# Reading a Nanobody Interface on Clostridium Pyruvate Kinase, One Mutation at a Time

The target is pyruvate kinase from Clostridium; the chain shown may be one domain of it. The binder is a nanobody, and residues in both chains are numbered sequentially as shown.

Target sequence: MRIIIDRFEDDMAICEKEDRSTIEIEKNKIPIGAKEGTILIVHNDKIVIDKKSTDNKKYKIESLLKDLFS

Starting binder sequence: QVQLVESGGGLVQAGGSLRLSCAASGSSLRLLGSGWYRQAPGKQRELVATIYSDGEITYADSVKGRFTISRDNAKNTVYLQMNSLKPEDTAVYYCRHAYLDYDTLVSYWGQGTQVTVSS

The two are predicted to dock like this:
Amino acid sequence: MRIIIDRFEDDMAICEKEDRSTIEIEKNKIPIGAKEGTILIVHNDKIVIDKKSTDNKKYKIESLLKDLFS
Amino acid sequence: QVQLVESGGGLVQAGGSLRLSCAASGSSLRLLGSGWYRQAPGKQRELVATIYSDGEITYADSVKGRFTISRDNAKNTVYLQMNSLKPEDTAVYYCRHAYLDYDTLVSYWGQGTQVTVSS
Repeated sequence: MRIIIDRFEDDMAICEKEDRSTIEIEKNKIPIGAKEGTILIVHNDKIVIDKKSTDNKKYKIESLLKDLFS
Repeated sequence: QVQLVESGGGLVQAGGSLRLSCAASGSSLRLLGSGWYRQAPGKQRELVATIYSDGEITYADSVKGRFTISRDNAKNTVYLQMNSLKPEDTAVYYCRHAYLDYDTLVSYWGQGTQVTVSS
């Protein structure tokens, strides 16, 4: 399952699933280095950063905002 | 549809300050990044500042140290604090929000707000 960290509130990471529903995950289960906008893979109680997808999304957003004619 | 409403523009003397706001309405989409842009008469639109959901910020060299971009995610609002304004900062200022709609990036522009800096 792939999710995106929307924000942190208290001891929880508020995440969004692909179907746009919200899931809350305890901060102590969140991989070190994850922050708002980080894409996570959740599998069998393991949570890891999808660094490739996270970096690719960031590159696309940067390219969009630098394109003055879109 | 997302609508962006800019405010805070106006006439100010050189050395003065203005704070622009860009409030978004009509969307539950995740805001991934925002930018402020400006276009002076007879010139091309230029990027002034960006802010991303991960907290990264960039500025054009011409405004570094004078302008500050910030956001309030709870209000879906992005700000541009403009200090030490110069006549060359005179332009129409536009905001832009980038959203993720499933796997597609979409963006929306505001209508623009006039900033005029007199000598």

Every structure and every binding effect described here is computed; none of it has been measured in a laboratory.

## 1. Positions 28 and 105

Does changing S to N at position 28 together with L to R at position 105 cost us anything in binding to the target?

Prediction: No cost; binding holds at about the same level, and the starting design remains the best design so far.

Position 28, in CDR1, only grazes target R20 before and after. Position 105, in CDR3, changes more. L105 rests against target K60 and I61, while R105 lies along K60 and L64 and hydrogen-bonds to S63 and to the backbone of K60. Elsewhere, binder Y52 loses its contact with target E62 and L65. The new polar contacts may simply offset the lost greasy ones.

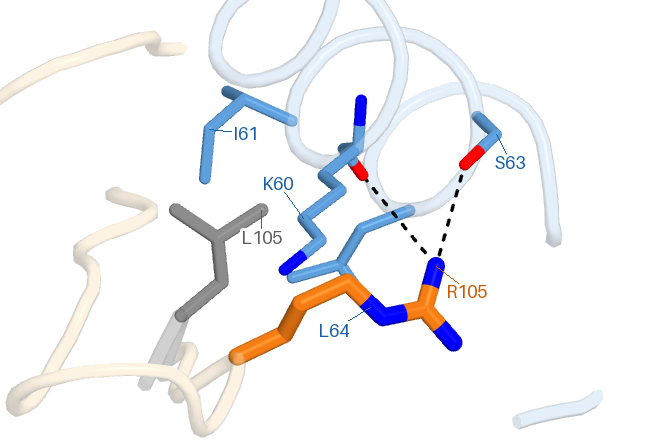
Close-up of L105R, with the old side chain in gray, the new one in orange and target residues K60, I61, S63 and L64 in blue. The close-ups each come from a single predicted structure, whose polar contacts are dashed; the text counts only contacts that most of the models share.

## 2. Positions 98 and 102

With A to T at position 98 and Y to W at position 102, is binding to the target tightened or loosened?

Prediction: Loosened, and by a large margin. The starting design stays the best design so far.

Both positions are in CDR3. In the starting design A98 sits lightly near target L64 and L65, and Y102 lies against target R20. The variant gives no trustworthy placement on the target, so its new contacts cannot be read. W is bulkier than Y, and T bulkier than A, so crowding is a possible reason, but the two mutations are not separated here.

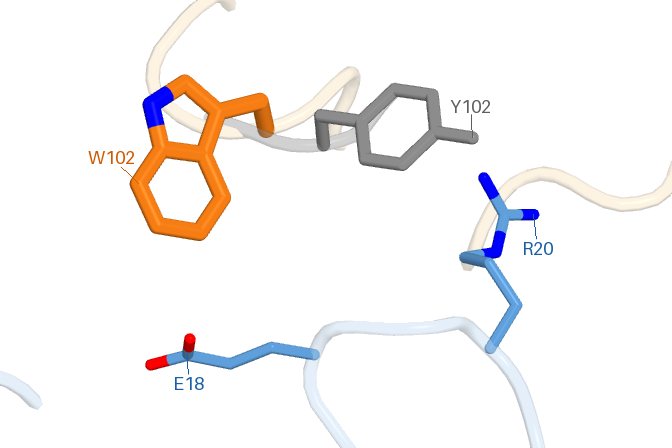
Close-up of Y102W, with the variant laid onto the earlier design's pose, near target residues E18 and R20.

## 3. Positions 35 and 102

Summarise the binding consequence of the variant with G to L at position 35 and Y to L at position 102.

Prediction: Much reduced binding. Neither mutation is carried forward.

G35, at the end of CDR1, has only slight contact with target L65, and Y102 again starts against target R20. As in the previous variant, the model offers no dependable pose to compare. L102 lacks the aromatic ring and hydroxyl of Y, and L35 adds bulk where there was no side chain. Either could plausibly hurt, and this pair cannot say which does.

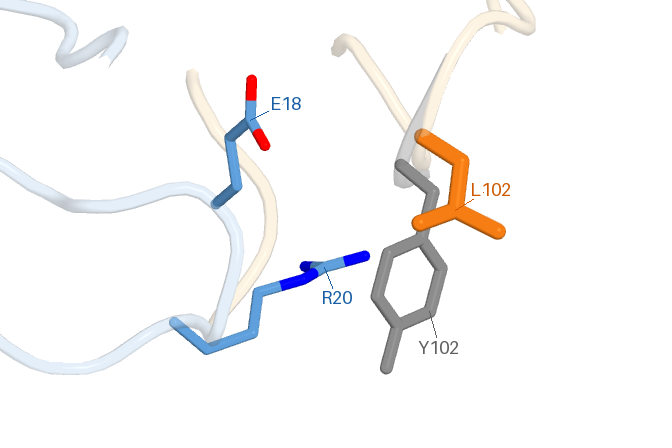
Close-up of Y102L near target residues E18 and R20.

## 4. Positions 34 and 100

Would S to I at position 34 plus L to W at position 100 make the binder better?

Prediction: Probably not; it looks unchanged, so the starting design is still the best design so far.

I34, in CDR1, touches target L65 as lightly as S34 does. The visible change is in CDR3: L100 has only marginal contact with target I4 and K57, whereas W100 lies against K57, K60 and I61 and hydrogen-bonds to the backbone of K57. Meanwhile binder R30 loses contact with target E16, and Y52 loses E62 and L65. Gains at one place seem to be paid for at others.

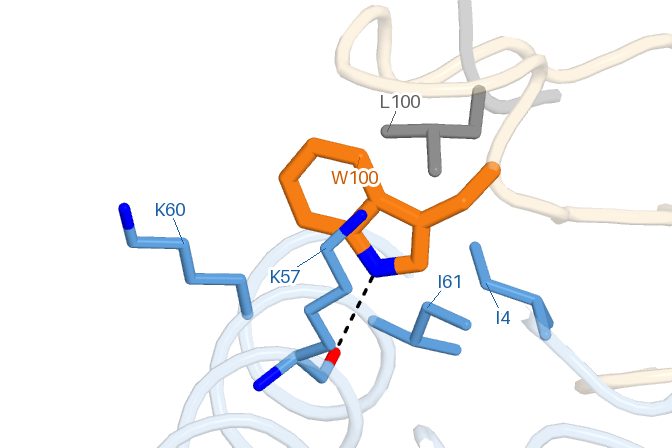
Close-up of L100W with target residues I4, K57, K60 and I61.

## 5. Positions 96 and 105

Does the pair R to V at position 96 and L to V at position 105 strengthen the binding of the binder to the target?

Prediction: No, binding stays about the same. The best design so far does not change.

Both residues are in CDR3. R96 hydrogen-bonds to the backbone of target L64 and D67 and lies against L64 and L65; V96 cannot make those side-chain hydrogen bonds and touches F69 instead. V105 keeps I61, gives up K60 and gains L64 and L65. The binder also settles in a different pose, so this result does not show that R96 is dispensable in the original one.

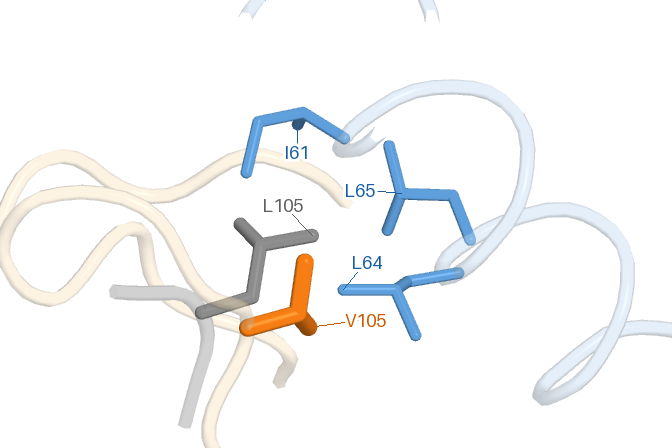
Close-up of L105V, with the old binder laid onto the new pose, near target residues I61, L64 and L65.

## 6. Positions 28 and 33

What would you expect if S to L at position 28 and G to R at position 33 were applied to the binder and then tested against the target?

Prediction: Expect weaker binding, likely. The starting design remains the one to beat.

Both positions are in CDR1. S28 grazes target R20, and G33 sits close to target I61 and L65 with little contact. No reliable pose comes back for the variant. A large, charged R next to greasy I61 and L65 is a poor match on general grounds, which may explain the loss, though L28 could contribute as well.

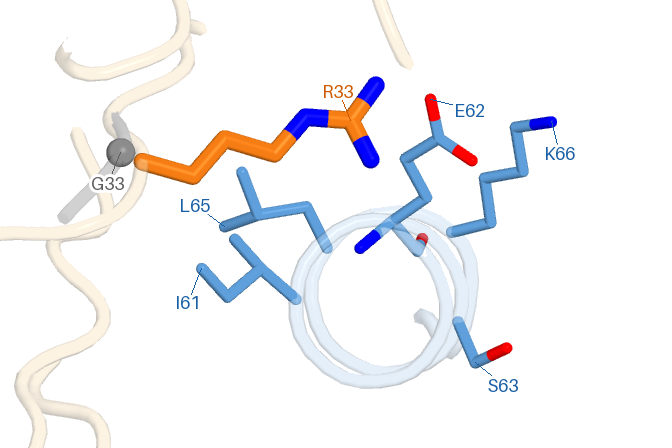
Close-up of G33R, with the variant laid onto the earlier design's pose, near target residues I61, E62, S63, L65 and K66.

## 7. Positions 29 and 32

Does replacing L with R at position 29 and L with D at position 32 cost us anything in binding to the target?

Prediction: No, it gains binding. Both mutations are carried forward, and this variant becomes the best design so far.

In CDR1, L29 has slight contact with target R20. R29 forms a salt bridge with target E16, although it also lies near the like-charged R20. L32 touches target K57 and I61; D32 keeps both contacts and adds a salt bridge with K57. The likely reason is charge pairing, with each new side chain meeting an opposite charge. The two mutations arrive together, so their shares are unknown.

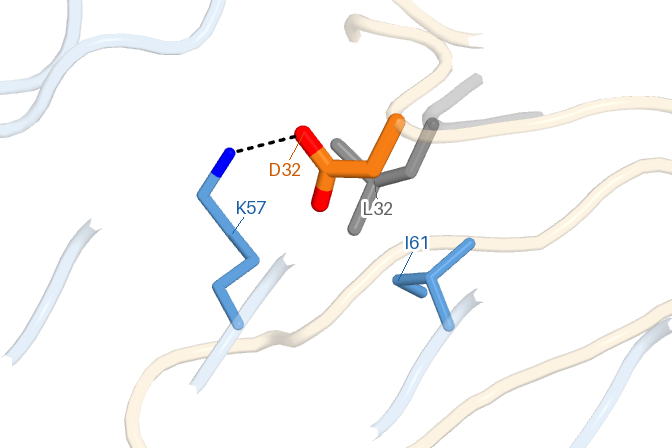
Close-up of L32D with target residues K57 and I61.

## 8. Positions 54 and 105

With D to W at position 54 and L to R at position 105, is binding to the target tightened or loosened?

Prediction: Loosened, by the look of it. The variant carrying R29 and D32 stays the best design so far.

In CDR2, D54 forms a salt bridge with target K58. W54 lies over K58, I61 and E62 but cannot pair with the charge, and binder E56 loses its own salt bridge with K58 too. R105 touches K60 and L64. Losing negative charge around K58 is a reasonable explanation. L105R costs nothing in its earlier pairing, which points towards W54 without proving it.

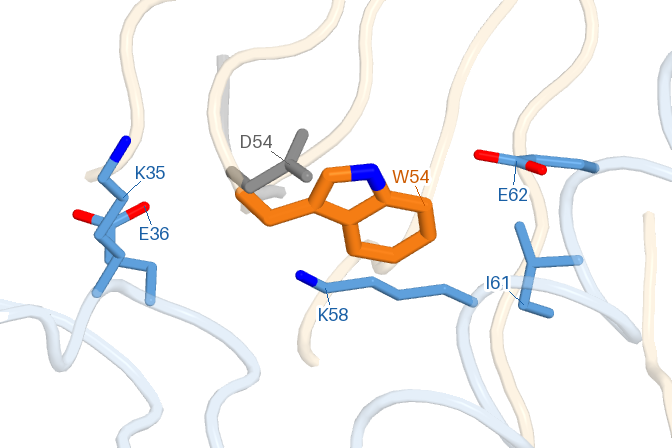
Close-up of D54W with target residues K35, E36, K58, I61 and E62.

## 9. Position 102

Summarise the binding consequence of the Y to E at position 102 variant for the target.

Prediction: Enhanced binding. E102 is carried forward into the new best design so far.

In the design with R29 and D32, Y102 in CDR3 touches target R2 and E18 and hydrogen-bonds to the backbone of K17 and E18. E102 shows none of these contacts and sits near E18, which carries the same charge. Framework residues N73 and A74 now touch target R7. The listed contacts do not explain the gain, and it is better to leave it unexplained than to invent a cause. Since this mutation is made alone, the predicted improvement does belong to it.

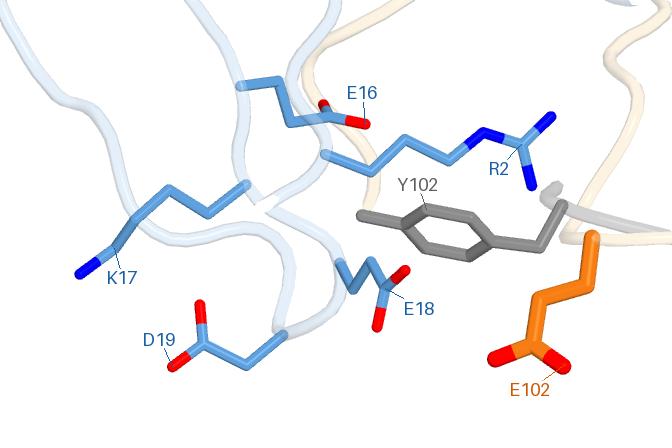
Close-up of Y102E with target residues R2, E16, K17, E18 and D19.

## 10. Position 107

Would S to A at position 107 make the binder better?

Prediction: Probably not; it looks unchanged, and S107 stays in the best design so far.

S107, late in CDR3, has slight contact with target L64. A107 rests on L64 more fully, and binder R96 gains a hydrogen bond to the backbone of target S70. Neither shift moves the prediction. The hydroxyl of S107 appears to matter little, as might be expected beside a greasy residue.

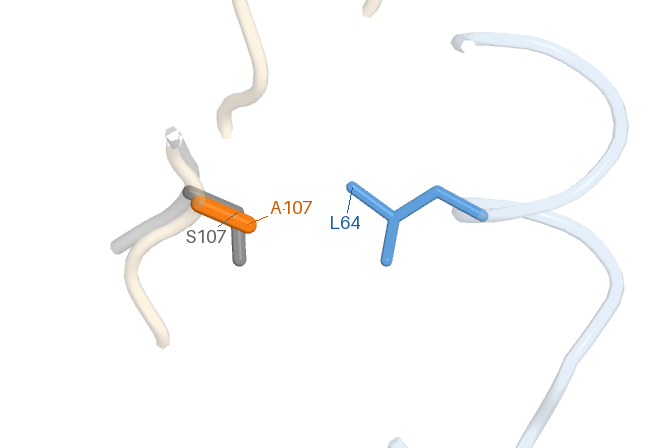
Close-up of S107A with target residue L64.

## 11. Positions 30 and 99

Does the combination of R to F at position 30 and Y to F at position 99 strengthen the binding of the binder to the target?

Prediction: No, binding stays about the same. Neither mutation is kept.

R30, in CDR1, touches target I4 and E16 and forms a salt bridge with E16, but lies near like-charged R20. F30 gives up the salt bridge and the awkward neighbour alike, touching D6 and E16 and hydrogen-bonding to E16 through its backbone. In CDR3, Y99 hydrogen-bonds to R20, while F99 has no hydroxyl to do so and only skims R20 and I61. Losses and relief may roughly balance.

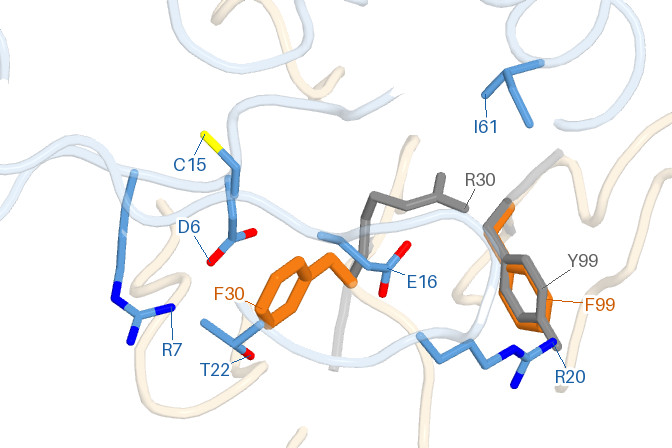
Close-up of R30F and Y99F with target residues D6, R7, C15, E16, R20, T22 and I61.

## 12. Positions 52 and 100

What would you expect if Y to W at position 52 and L to M at position 100 were applied to the binder and then tested against the target?

Prediction: Expect much weaker binding, likely. The best design so far keeps Y52 and L100.

Y52, in CDR2, reaches target K58, I61, E62 and L65. W52 holds K58 and I61, adds K57, and loses E62 and L65. M100, in CDR3, keeps the contacts of L100 with K57 and K60. Binder R30 also loses its salt bridge with target E16. The larger ring of W may fit less well here, but the contacts alone hardly account for so large a drop.

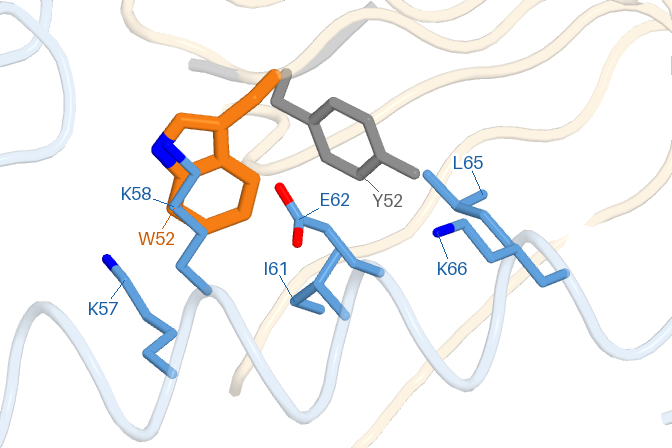
Close-up of Y52W with target residues K57, K58, I61, E62, L65 and K66.

## 13. Positions 30 and 99

Does changing R to H at position 30 and Y to N at position 99 cost us anything in binding to the target?

Prediction: No, it gains binding. H30 and N99 join R29, D32 and E102 in the new best design so far.

H30 touches target I4, D6 and E16, hydrogen-bonds to D6, and makes a backbone hydrogen bond to E16. N99 lets go of R20 and only brushes I61. Binder R29 regains its salt bridge with E16. F30 also removes the crowding of R30 against R20 without a gain, so that relief alone is not enough. The polar side chain of H30, bonded to D6, may make the difference, though N99 could share the credit.

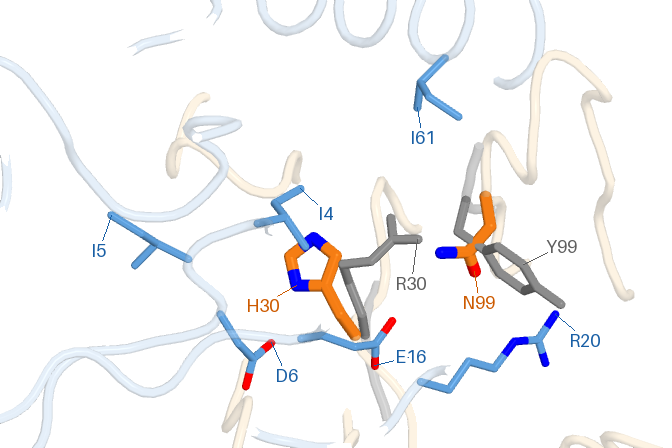
Close-up of R30H and Y99N with target residues I4, I5, D6, E16, R20 and I61.

## 14. Positions 29 and 54

With R to Q at position 29 and D to Y at position 54, is binding to the target tightened or loosened?

Prediction: Loosened, and heavily. Both mutations are dropped.

Q29 still touches target R20 but loses the salt bridge with E16. Y54 still touches K58 but loses the salt bridge there. Binder R71, in the framework, also lets go of target E36. Each mutation swaps a charged side chain for an uncharged one, so lost charge pairing is the likely reason, with the blame undivided between them.

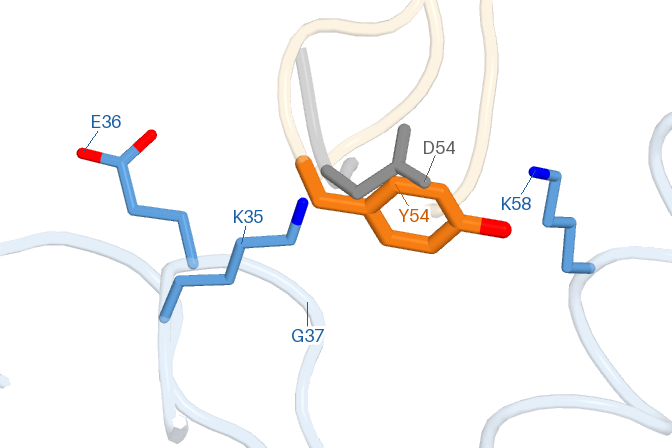
Close-up of D54Y with target residues K35, E36, G37 and K58.

## 15. Positions 32 and 52

Summarise the binding consequence of the variant with D to S at position 32 and Y to N at position 52.

Prediction: Much reduced binding. The best design so far is unchanged.

S32 exchanges the salt bridge with target K57 for a hydrogen bond and loses contact with I61. N52 hydrogen-bonds to the backbone of K58 but gives up the broad contact of Y52 with K58, I61, E62 and L65. A small polar side chain probably cannot replace an aromatic one there, and the lost charge at position 32 may add to the damage.

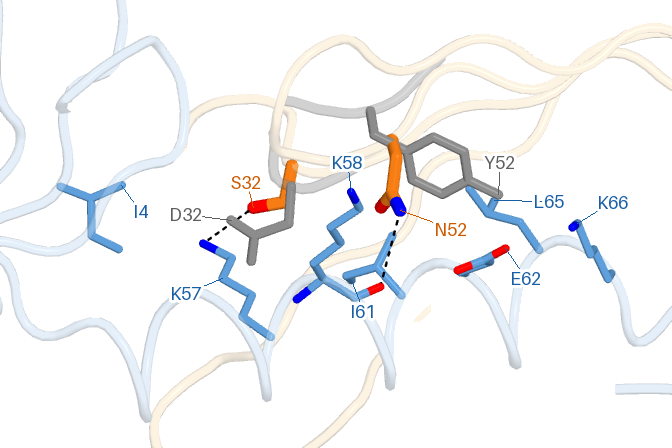
Close-up of Y52N and D32S with target residues I4, K57, K58, I61, E62, L65 and K66.

## 16. Positions 52 and 54

Would Y to H at position 52 plus D to Y at position 54 make the binder better?

Prediction: Probably not; it looks worse, and Y52 and D54 both stay.

H52 keeps target K58 and I61 and hydrogen-bonds to the backbone of K58, but loses E62 and L65. Y54 turns to target K35, G37 and T54, with a backbone hydrogen bond to K35, and abandons the salt bridge with K58. The salt bridges from binder R29 to target E16 and from binder R71 to target E36 disappear as well. Lost charge pairing again fits the result.

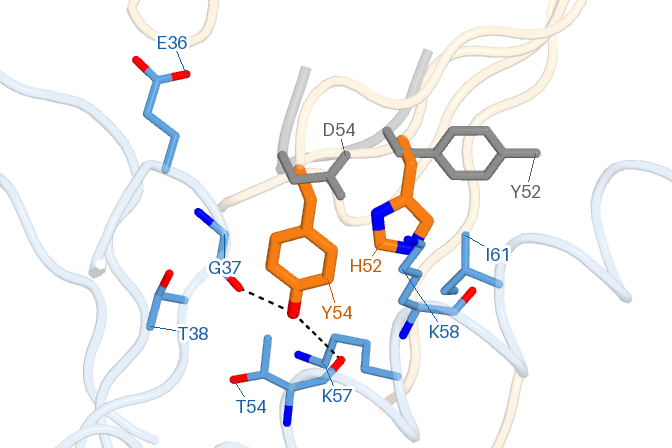
Close-up of D54Y and Y52H with target residues E36, G37, T38, T54, K57, K58 and I61.

## 17. Position 53

Does S to N at position 53 strengthen the binding of the binder to the target?

Prediction: No, binding gets weaker. S53 is retained.

S53, in CDR2, has slight contact with target E36 and G37. N53 presses more fully on G37, and nothing else in the contacts changes. More contact does not help here; the larger side chain may be a little too big for the space, but the contacts do not settle it.

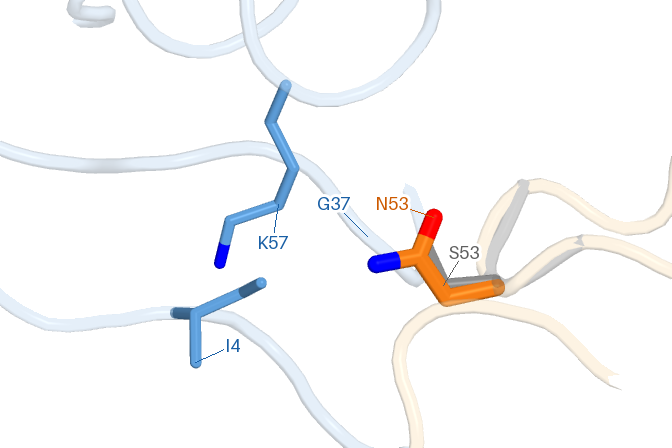
Close-up of S53N with target residues I4, G37 and K57.

## 18. Positions 53 and 106

What would you expect if S to W at position 53 and V to M at position 106 were applied to the binder and then tested against the target?

Prediction: Expect much weaker binding, likely. Neither mutation is carried forward.

W53 spreads over target E36, G37, K57 and K58, far more than S53 reaches. M106, in CDR3, skims L64 just as V106 does. In exchange, binder H30 loses E16, and D54 loses its contact with K58 beyond the salt bridge. The bulk of W53 probably disturbs better-placed neighbours, though M106 is not cleared.

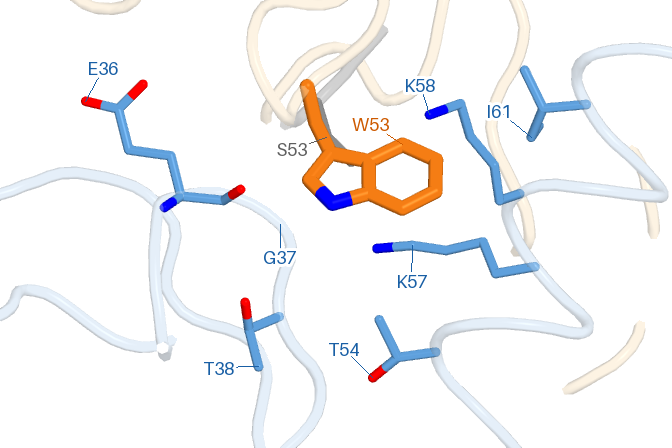
Close-up of S53W with target residues E36, G37, T38, T54, K57, K58 and I61.

## The overall best design

The overall best is the variant from trial 13. It differs from the starting design by L29R, R30H, L32D, Y99N and Y102E, and is predicted to bind far better.

Final binder sequence: QVQLVESGGGLVQAGGSLRLSCAASGSSRHLDGSGWYRQAPGKQRELVATIYSDGEITYADSVKGRFTISRDNAKNTVYLQMNSLKPEDTAVYYCRHANLDEDTLVSYWGQGTQVTVSS

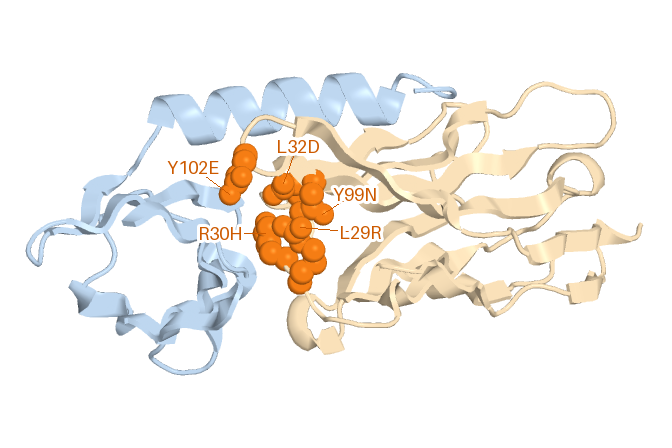
The whole final complex, with the target in pale blue, the binder in pale orange and the side chains that differ from the start as orange spheres.

## What this target wants from a binder

The predictions favor a binder that answers the target's charges one by one. In CDR1, they favor R at position 29 facing target E16, D at position 32 facing K57, and a polar H at position 30 near D6 and E16. These residues arrive in pairs, so their separate shares stay uncertain.

In CDR2, the favored pattern is Y at position 52, lying across K58, I61, E62 and L65, beside D54, paired with K58. Every replacement tried at either position is predicted to weaken binding, though always alongside another mutation. Position 53 favors small S: N alone looks worse, and W, in a pair, much worse.

In CDR3, E at position 102 is favored on its own evidence, even though its contacts do not say why; W and L there appear only in pairs that fare badly. Positions 105 and 107 look tolerant. R96 makes hydrogen bonds worth keeping in the final pose, but its only replacement comes with a shifted pose, so its importance is unsettled.

What to avoid, on these predictions, is trading a paired charge for an uncharged side chain, or adding bulk simply to gain contact. Bulk at G33 and G35 is also suspect, though never tested alone. A wider contact surface is not, by itself, a better predicted binder.